# Nanobody mutations against a Schaedlerella helix-turn-helix protein

The target is a helix-turn-helix domain-containing protein from Schaedlerella: MQALIRKAEMDYCRSVRTLSRTNSRNTLVKRCKNMVYQQLHSRITSKDLAEQLEVSQSYLSRLFVREEGMKLTNYIAHVKIEAAKKKLLYTRDSYEEIAYALGFSTQSHFGQVFKKYAGMTPGQYQKLYRN

The starting nanobody, numbered sequentially like the target: QVQLQESGGGLVQAGGSLRLSCAASGHSYDLFAVGWFRQAPGKEREFVGAISLFDSKTSYADSVKDRFTISRDNAKNTVYLEMNNLKPEDTAVYYCAAATTSPPTYSPASPYNYWGQGTQVTVSS

Folding the sequences together gives this model.
Amino acid sequence: MQALIRKAEMDYCRSVRTLSRTNSRNTLVKRCKNMVYQQLHSRITSKDLAEQLEVSQSYLSRLFVREEGMKLTNYIAHVKIEAAKKKLLYTRDSYEEIAYALGFSTQSHFGQVFKKYAGMTPGQYQKLYRN
Amino acid sequence: QVQLQESGGGLVQAGGSLRLSCAASGHSYDLFAVGWFRQAPGKEREFVGAISLFDSKTSYADSVKDRFTISRDNAKNTVYLEMNNLKPEDTAVYYCAAATTSPPTYSPASPYNYWGQGTQVTVSS
């Protein structure tokens, strides 16, 4: 069971990647973005991503800003919050369940991050857009 | 915090082209989206188009959809509005605006937090 799930996740990540043999700096940022999607269920830090990519945290952070125009920390938050939006609209999960599924330690912290990056609370979002 | 500066406005003949730039400075790394708006004399400000800095997806008002293109240069922290086949009706002050949050799905207007001072575009017949 778990081996099949990991294989499906690996196959998905392979299929989402648009390239693997372009500029090595460009590839590094794309690998970083793929790893963020792969690790949505956990607390993700730029330090952990840099370690996995075998580069310094400061190098990864500067490169990501230059290539993407956005801080890596903000990118991670937006990926998680976009996933949260889908769960709010298309599942019956509680806010606590969504928070833990996306690697937040508390529902309160999830709510704060959601409001910061979506501009409204999870409850407000659900009221406006669930139909 | 974030400053936006438009440039590239001017006078152009109908059928012509013009490219506007919106340069962001300050805490621009916190931005989610950049939008373009315009206001003709005596009219309300209207949405022209926007680009998400998260995934580069663009959206446009119906009146400009096949004529205007939004693009960006992340290294220069600049967003462009390329306007083609310009009409006298496109005459307006053009503003760029930026948002730190993702736009709501049911509203075409995003909560834009930062605004430039505007650049005049005049299309003569």

All structures and binding outcomes here come from computation, and none has been measured.

1. In the binder's CDR3 loop, T101 rests against target Y117, A118 and G119, where a helix ends. With the starting design as the reference, what does T101D do? The mutation is predicted to impair binding severely, and the candidate cannot be placed reliably on the target. Aspartate lacks threonine's methyl group and carries a charge that is costly to remove from water, so it probably suits this uncharged patch poorly.

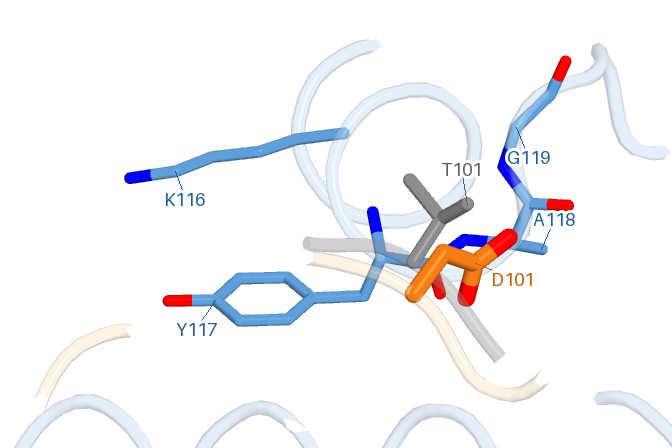
T101D beside target K116, Y117, A118 and G119, with the old side chain in gray, the new one in orange and target residues in blue. In every panel, a dashed line is a polar contact in that particular model; a bond that most other predictions lack is treated as absent in the text.

2. Binder Y29, in CDR1, lies against target V65 and K71, and its backbone hydrogen-bonds to target N74 and the K71 backbone. Binder F54, in CDR2, meets target Y75, H78, V79 and E82. How do Y29D and F54M fare together? Binding is predicted to be greatly impaired, and no dependable model of the complex emerges. Each mutation removes an aromatic ring from the interface, a plausible cost, but their effects cannot be separated.

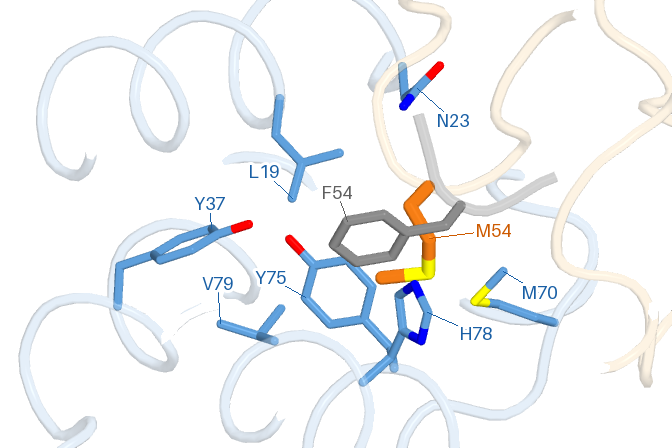
F54M, one mutation of the pair, with nearby target residues including Y37, M70, Y75, H78 and V79.

3. Binder S28, in CDR1, only grazes target G69. Does removing its hydroxyl with S28A matter? The change is predicted to improve binding, and this candidate becomes the reference. A28 touches G69 just as lightly, while binder F54 gains contact with target M70 and loses it with E82. The loops may settle a little differently, but the contacts at position 28 do not explain the gain.

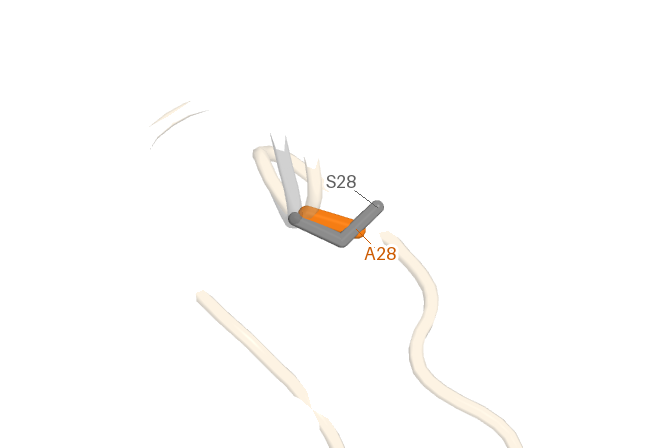
S28A, with no target residue near enough to be drawn.

4. Binder L53, in CDR2, brushes target E68 and M70. What comes of enlarging it with L53F? This is predicted to impair binding, so the reference stands. F53 makes only glancing contact with target E68, G69 and M70. Elsewhere, binder F32 reaches target Y117, and binder R72 hydrogen-bonds to the target G69 backbone. However, binder Y29 loses its packing against target K71 and its bond to target N74, and binder T101 parts from target A118. In this sequence, the ring seems to shift the binder at the expense of established contacts.

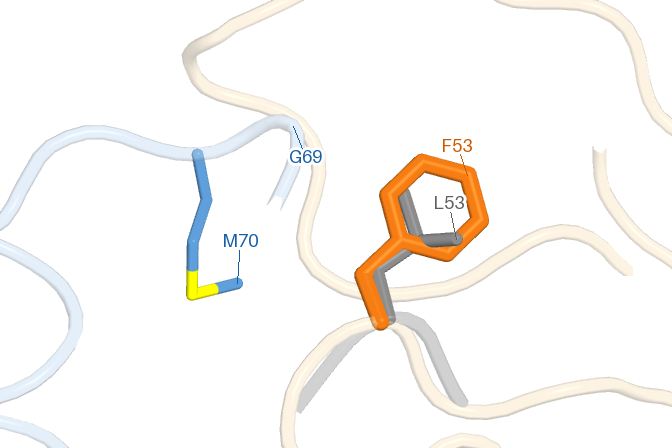
L53F next to target G69 and M70.

5. Binder F54 now sits against target M70, Y75, H78 and V79, while binder T100, in CDR3, skims target H78 and K116. What happens with F54M and T100Y? The pair is predicted to impair binding sharply, leaving no trustworthy bound arrangement. Flexible methionine may fill the largely hydrophobic site less well than a flat ring, or tyrosine may crowd the interface. F54M is shared with candidate 2, which casts suspicion on it, although neither candidate tests it alone.

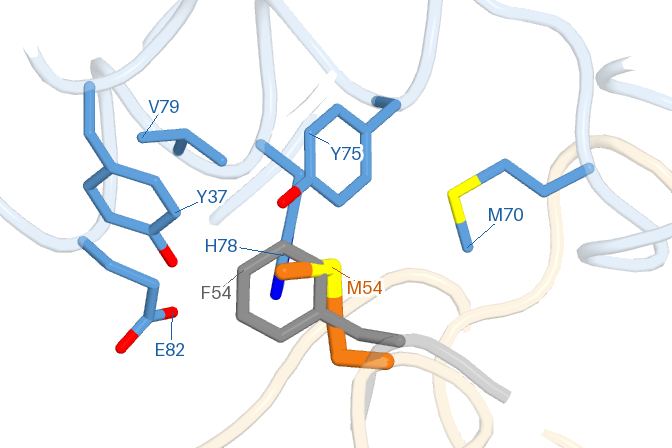
F54M amid target Y37, M70, Y75, H78, V79 and E82.

6. The ring of binder F32, in CDR1, leans on target H78. How does F32R compare? Arginine is predicted to impair binding by a wide margin, and the binder's placement becomes uncertain. A likely reason is that the histidine is better matched by an aromatic ring than by a long, positively charged side chain that needs water or an acidic partner.

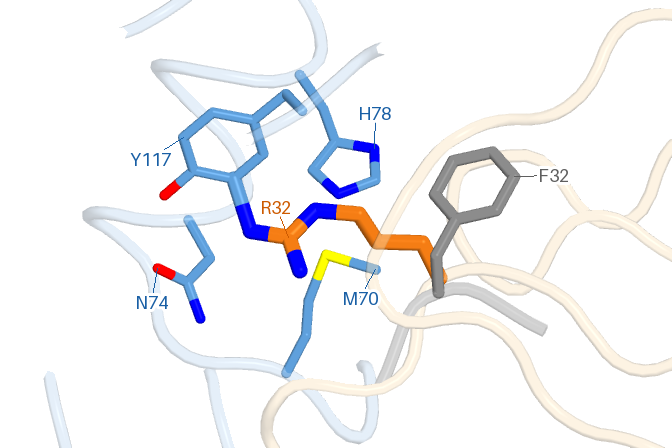
F32R with target M70, N74, H78 and Y117.

7. Binder T101 still lies against target Y117, A118 and G119. What if T101G takes its side chain away? Binding is predicted to be heavily impaired, with no reliable complex to inspect. Glycine adds no charge, so charge alone cannot account for the sensitivity of this position. Threonine probably supplies a close fit, and its branched side chain may also restrain the loop.

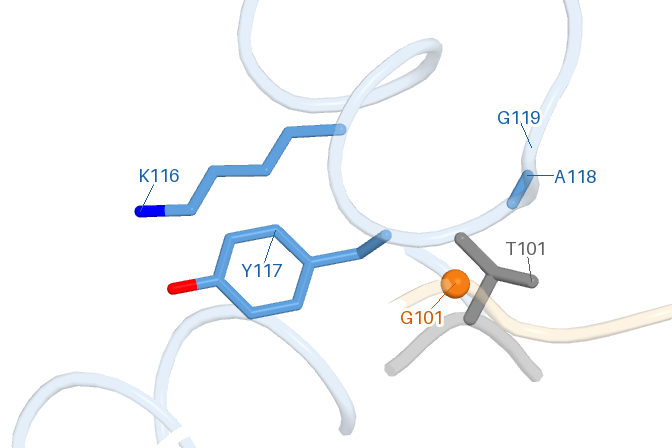
T101G opposite target K116, Y117, A118 and G119.

8. Binder S110, further along CDR3, has no lasting contact with the target. What is the effect of S110G? It is predicted to improve binding, and the reference now carries S28A and S110G. G110 has no lasting contact either, so direct interactions offer no explanation. Glycine permits backbone angles that other residues disfavor and might ease the loop into its bound shape, but that is conjecture.

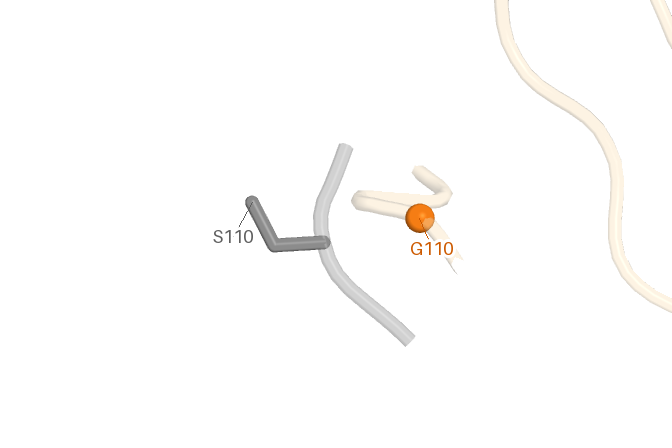
S110G, with no target residue within drawing distance.

9. In CDR3, binder T100 lightly touches target H78, and binder P104 rests on target Y129. What do T100Q and P104A do in combination? They are predicted to impair binding greatly. Q100 has no steady partner, A104 still meets Y129, and the side chain of binder S102 loses a hydrogen bond that it makes to the target Y117 backbone in the reference. Removing proline may loosen the loop, though either mutation could be responsible.

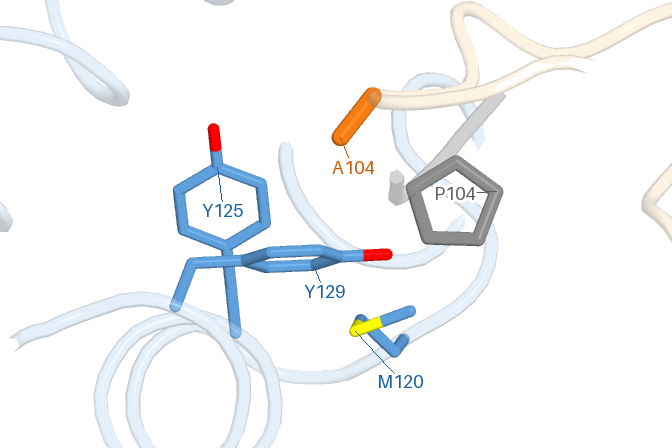
P104A, one mutation of the pair, near target M120, Y125 and Y129.

10. Binder S102, in CDR3, uses its hydroxyl to hydrogen-bond with target K85 and the Y117 backbone, and it also pairs backbone to backbone with Y117. Where does S102P leave the candidate? Proline is predicted to impair binding drastically, and no credible bound position is found. It has neither a hydroxyl nor a backbone NH to donate, and it restricts the chain's shape, so it probably cannot sustain this network.

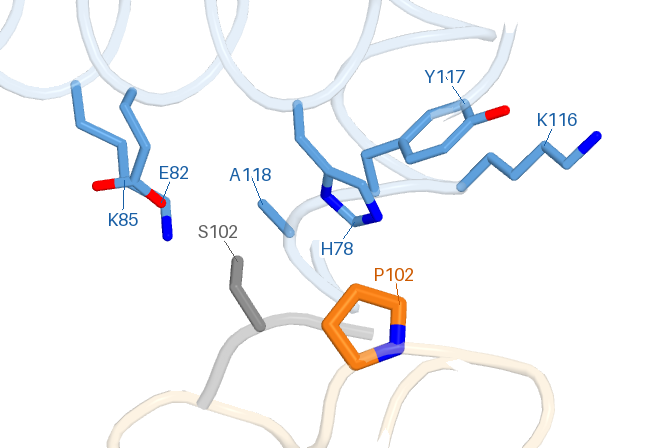
S102P among target H78, E82, K85, K116, Y117 and A118.

11. Binder P104 lies against the ring of target Y129. How does a larger hydrophobic side chain, introduced by P104L, perform? This mutation is predicted to impair binding strongly. L104 merely brushes target Y125 and Y129, and the binder S102 side chain again loses its bond to the target Y117 backbone. Since candidate 9 loses the same bond, proline's rigidity may help hold S102 in position.

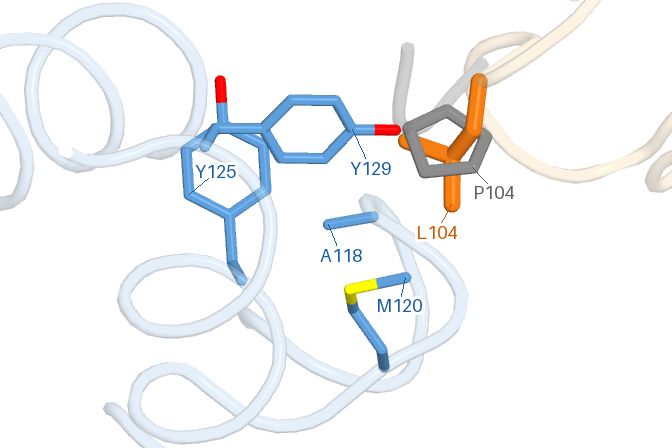
P104L alongside target A118, M120, Y125 and Y129.

12. Binder S102 hydrogen-bonds to target K85 and Y117. What follows when S102N offers a longer polar side chain? Binding is predicted to be severely impaired. N102 keeps the backbone pairing with Y117, touches target H78 and bonds to target E82, but serine's side-chain bonds to K85 and Y117 are gone. Binder T101 also loses its packing against target Y117 and A118. Asparagine appears too large for the original arrangement, finding new partners while displacing its neighbor.

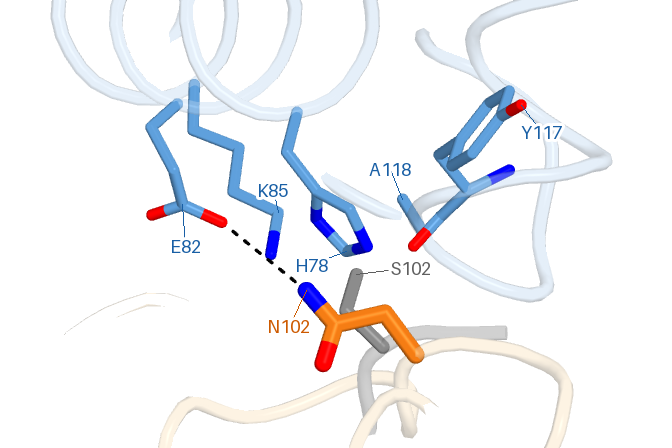
S102N with target H78, E82, K85, Y117 and A118.

13. Binder D30, in CDR1, forms a salt bridge with target K71 and a hydrogen bond with target N74. What does D30L bring? It is predicted to impair binding greatly, and the complex can no longer be modelled with confidence. Leucine branches much as aspartate does, but its side chain can neither pair with a charge nor accept a hydrogen bond, which likely explains the loss.

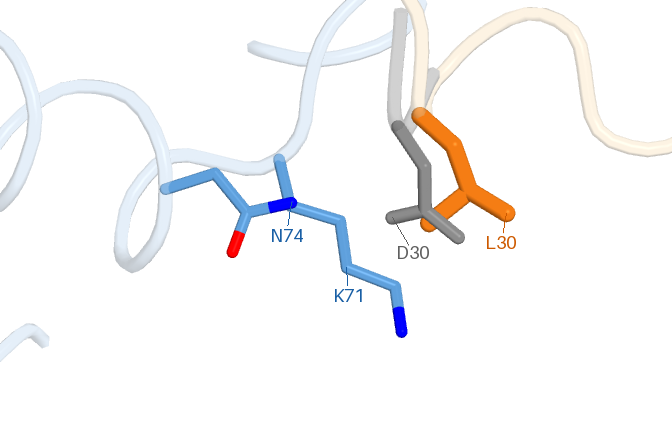
D30L facing target K71 and N74.

14. Binder F32 rests on target H78, and binder L53 grazes target E68 and M70. How does a candidate with both F32Y and L53F fare? The combination is predicted to improve binding and becomes the reference. Y32 keeps a ring against H78, while F53 lightly touches target E68, G69 and M70. The backbone of binder P104 gains a hydrogen bond to target Y125, and the binder's framework N74 loses its packing and hydrogen bond with target E68. Because L53F alone was unfavorable in an earlier reference, the gain may come from F32Y or from the mutations acting together, but F32Y is untested alone.

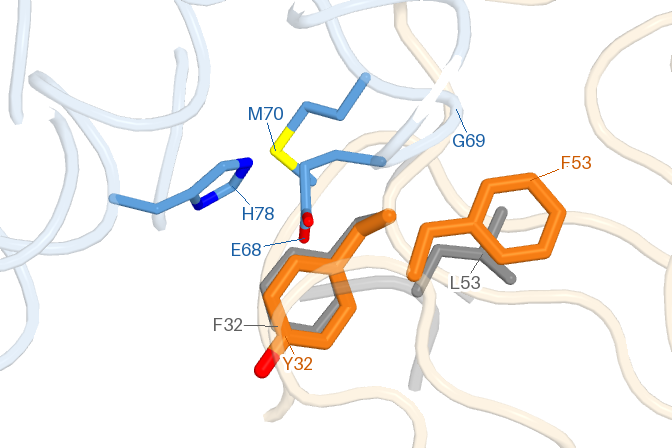
F32Y and L53F with target E68, G69, M70 and H78.

15. In the new reference, binder T101 still meets target Y117, A118 and G119. What does the added hydrophobic bulk of T101L do? It is predicted to impair binding sharply, so threonine stays. L101 touches Y117 and G119 but no longer packs against A118. Together with the aspartate and glycine results, this suggests a site that favors threonine's particular size and shape.

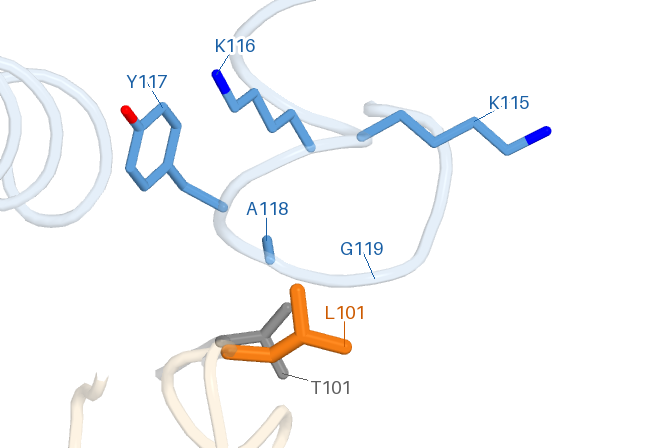
T101L beside target K115, K116, Y117, A118 and G119.

The best design overall carries S28A, F32Y, L53F and S110G. Its interface is modelled with confidence, and the mutations together are predicted to improve binding greatly over the start.

Its sequence: QVQLQESGGGLVQAGGSLRLSCAASGHAYDLYAVGWFRQAPGKEREFVGAISFFDSKTSYADSVKDRFTISRDNAKNTVYLEMNNLKPEDTAVYYCAAATTSPPTYSPAGPYNYWGQGTQVTVSS

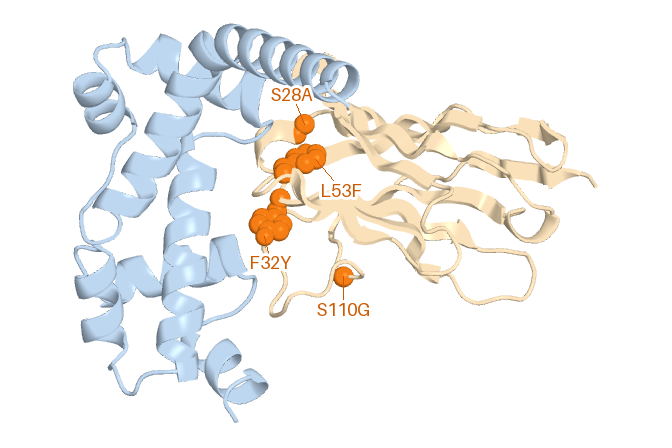
The whole final complex, with the target in pale blue, the binder in pale orange and side chains that differ from the start as orange spheres.

The predictions favor a binder that presents aromatic rings to the target's stretch from V65 to V79. Binder Y29 lies against V65 and K71, binder Y32 against H78, and binder F54 against Y75, H78 and V79, although the evidence for positions 29 and 54 comes from contacts and paired mutations only. Beside them, the binder's acidic D30 complements target K71 and N74. The binder's framework R72 and N74 add hydrogen bonds to the target backbone at E68 and E67, respectively.

In CDR3, the predictions favor compact, precisely placed side chains: threonine at 101 against target Y117 to G119, serine at 102 bonding to target E82, K85 and Y117, and proline at 104 against target Y129. They disfavor shrinking, enlarging or charging binder position 101, replacing S102 or P104, putting arginine at 32, or making 30 hydrophobic. The predicted gains come from candidates that preserve this central chemistry, keeping a ring at 32 and otherwise changing only residues with little or no target contact.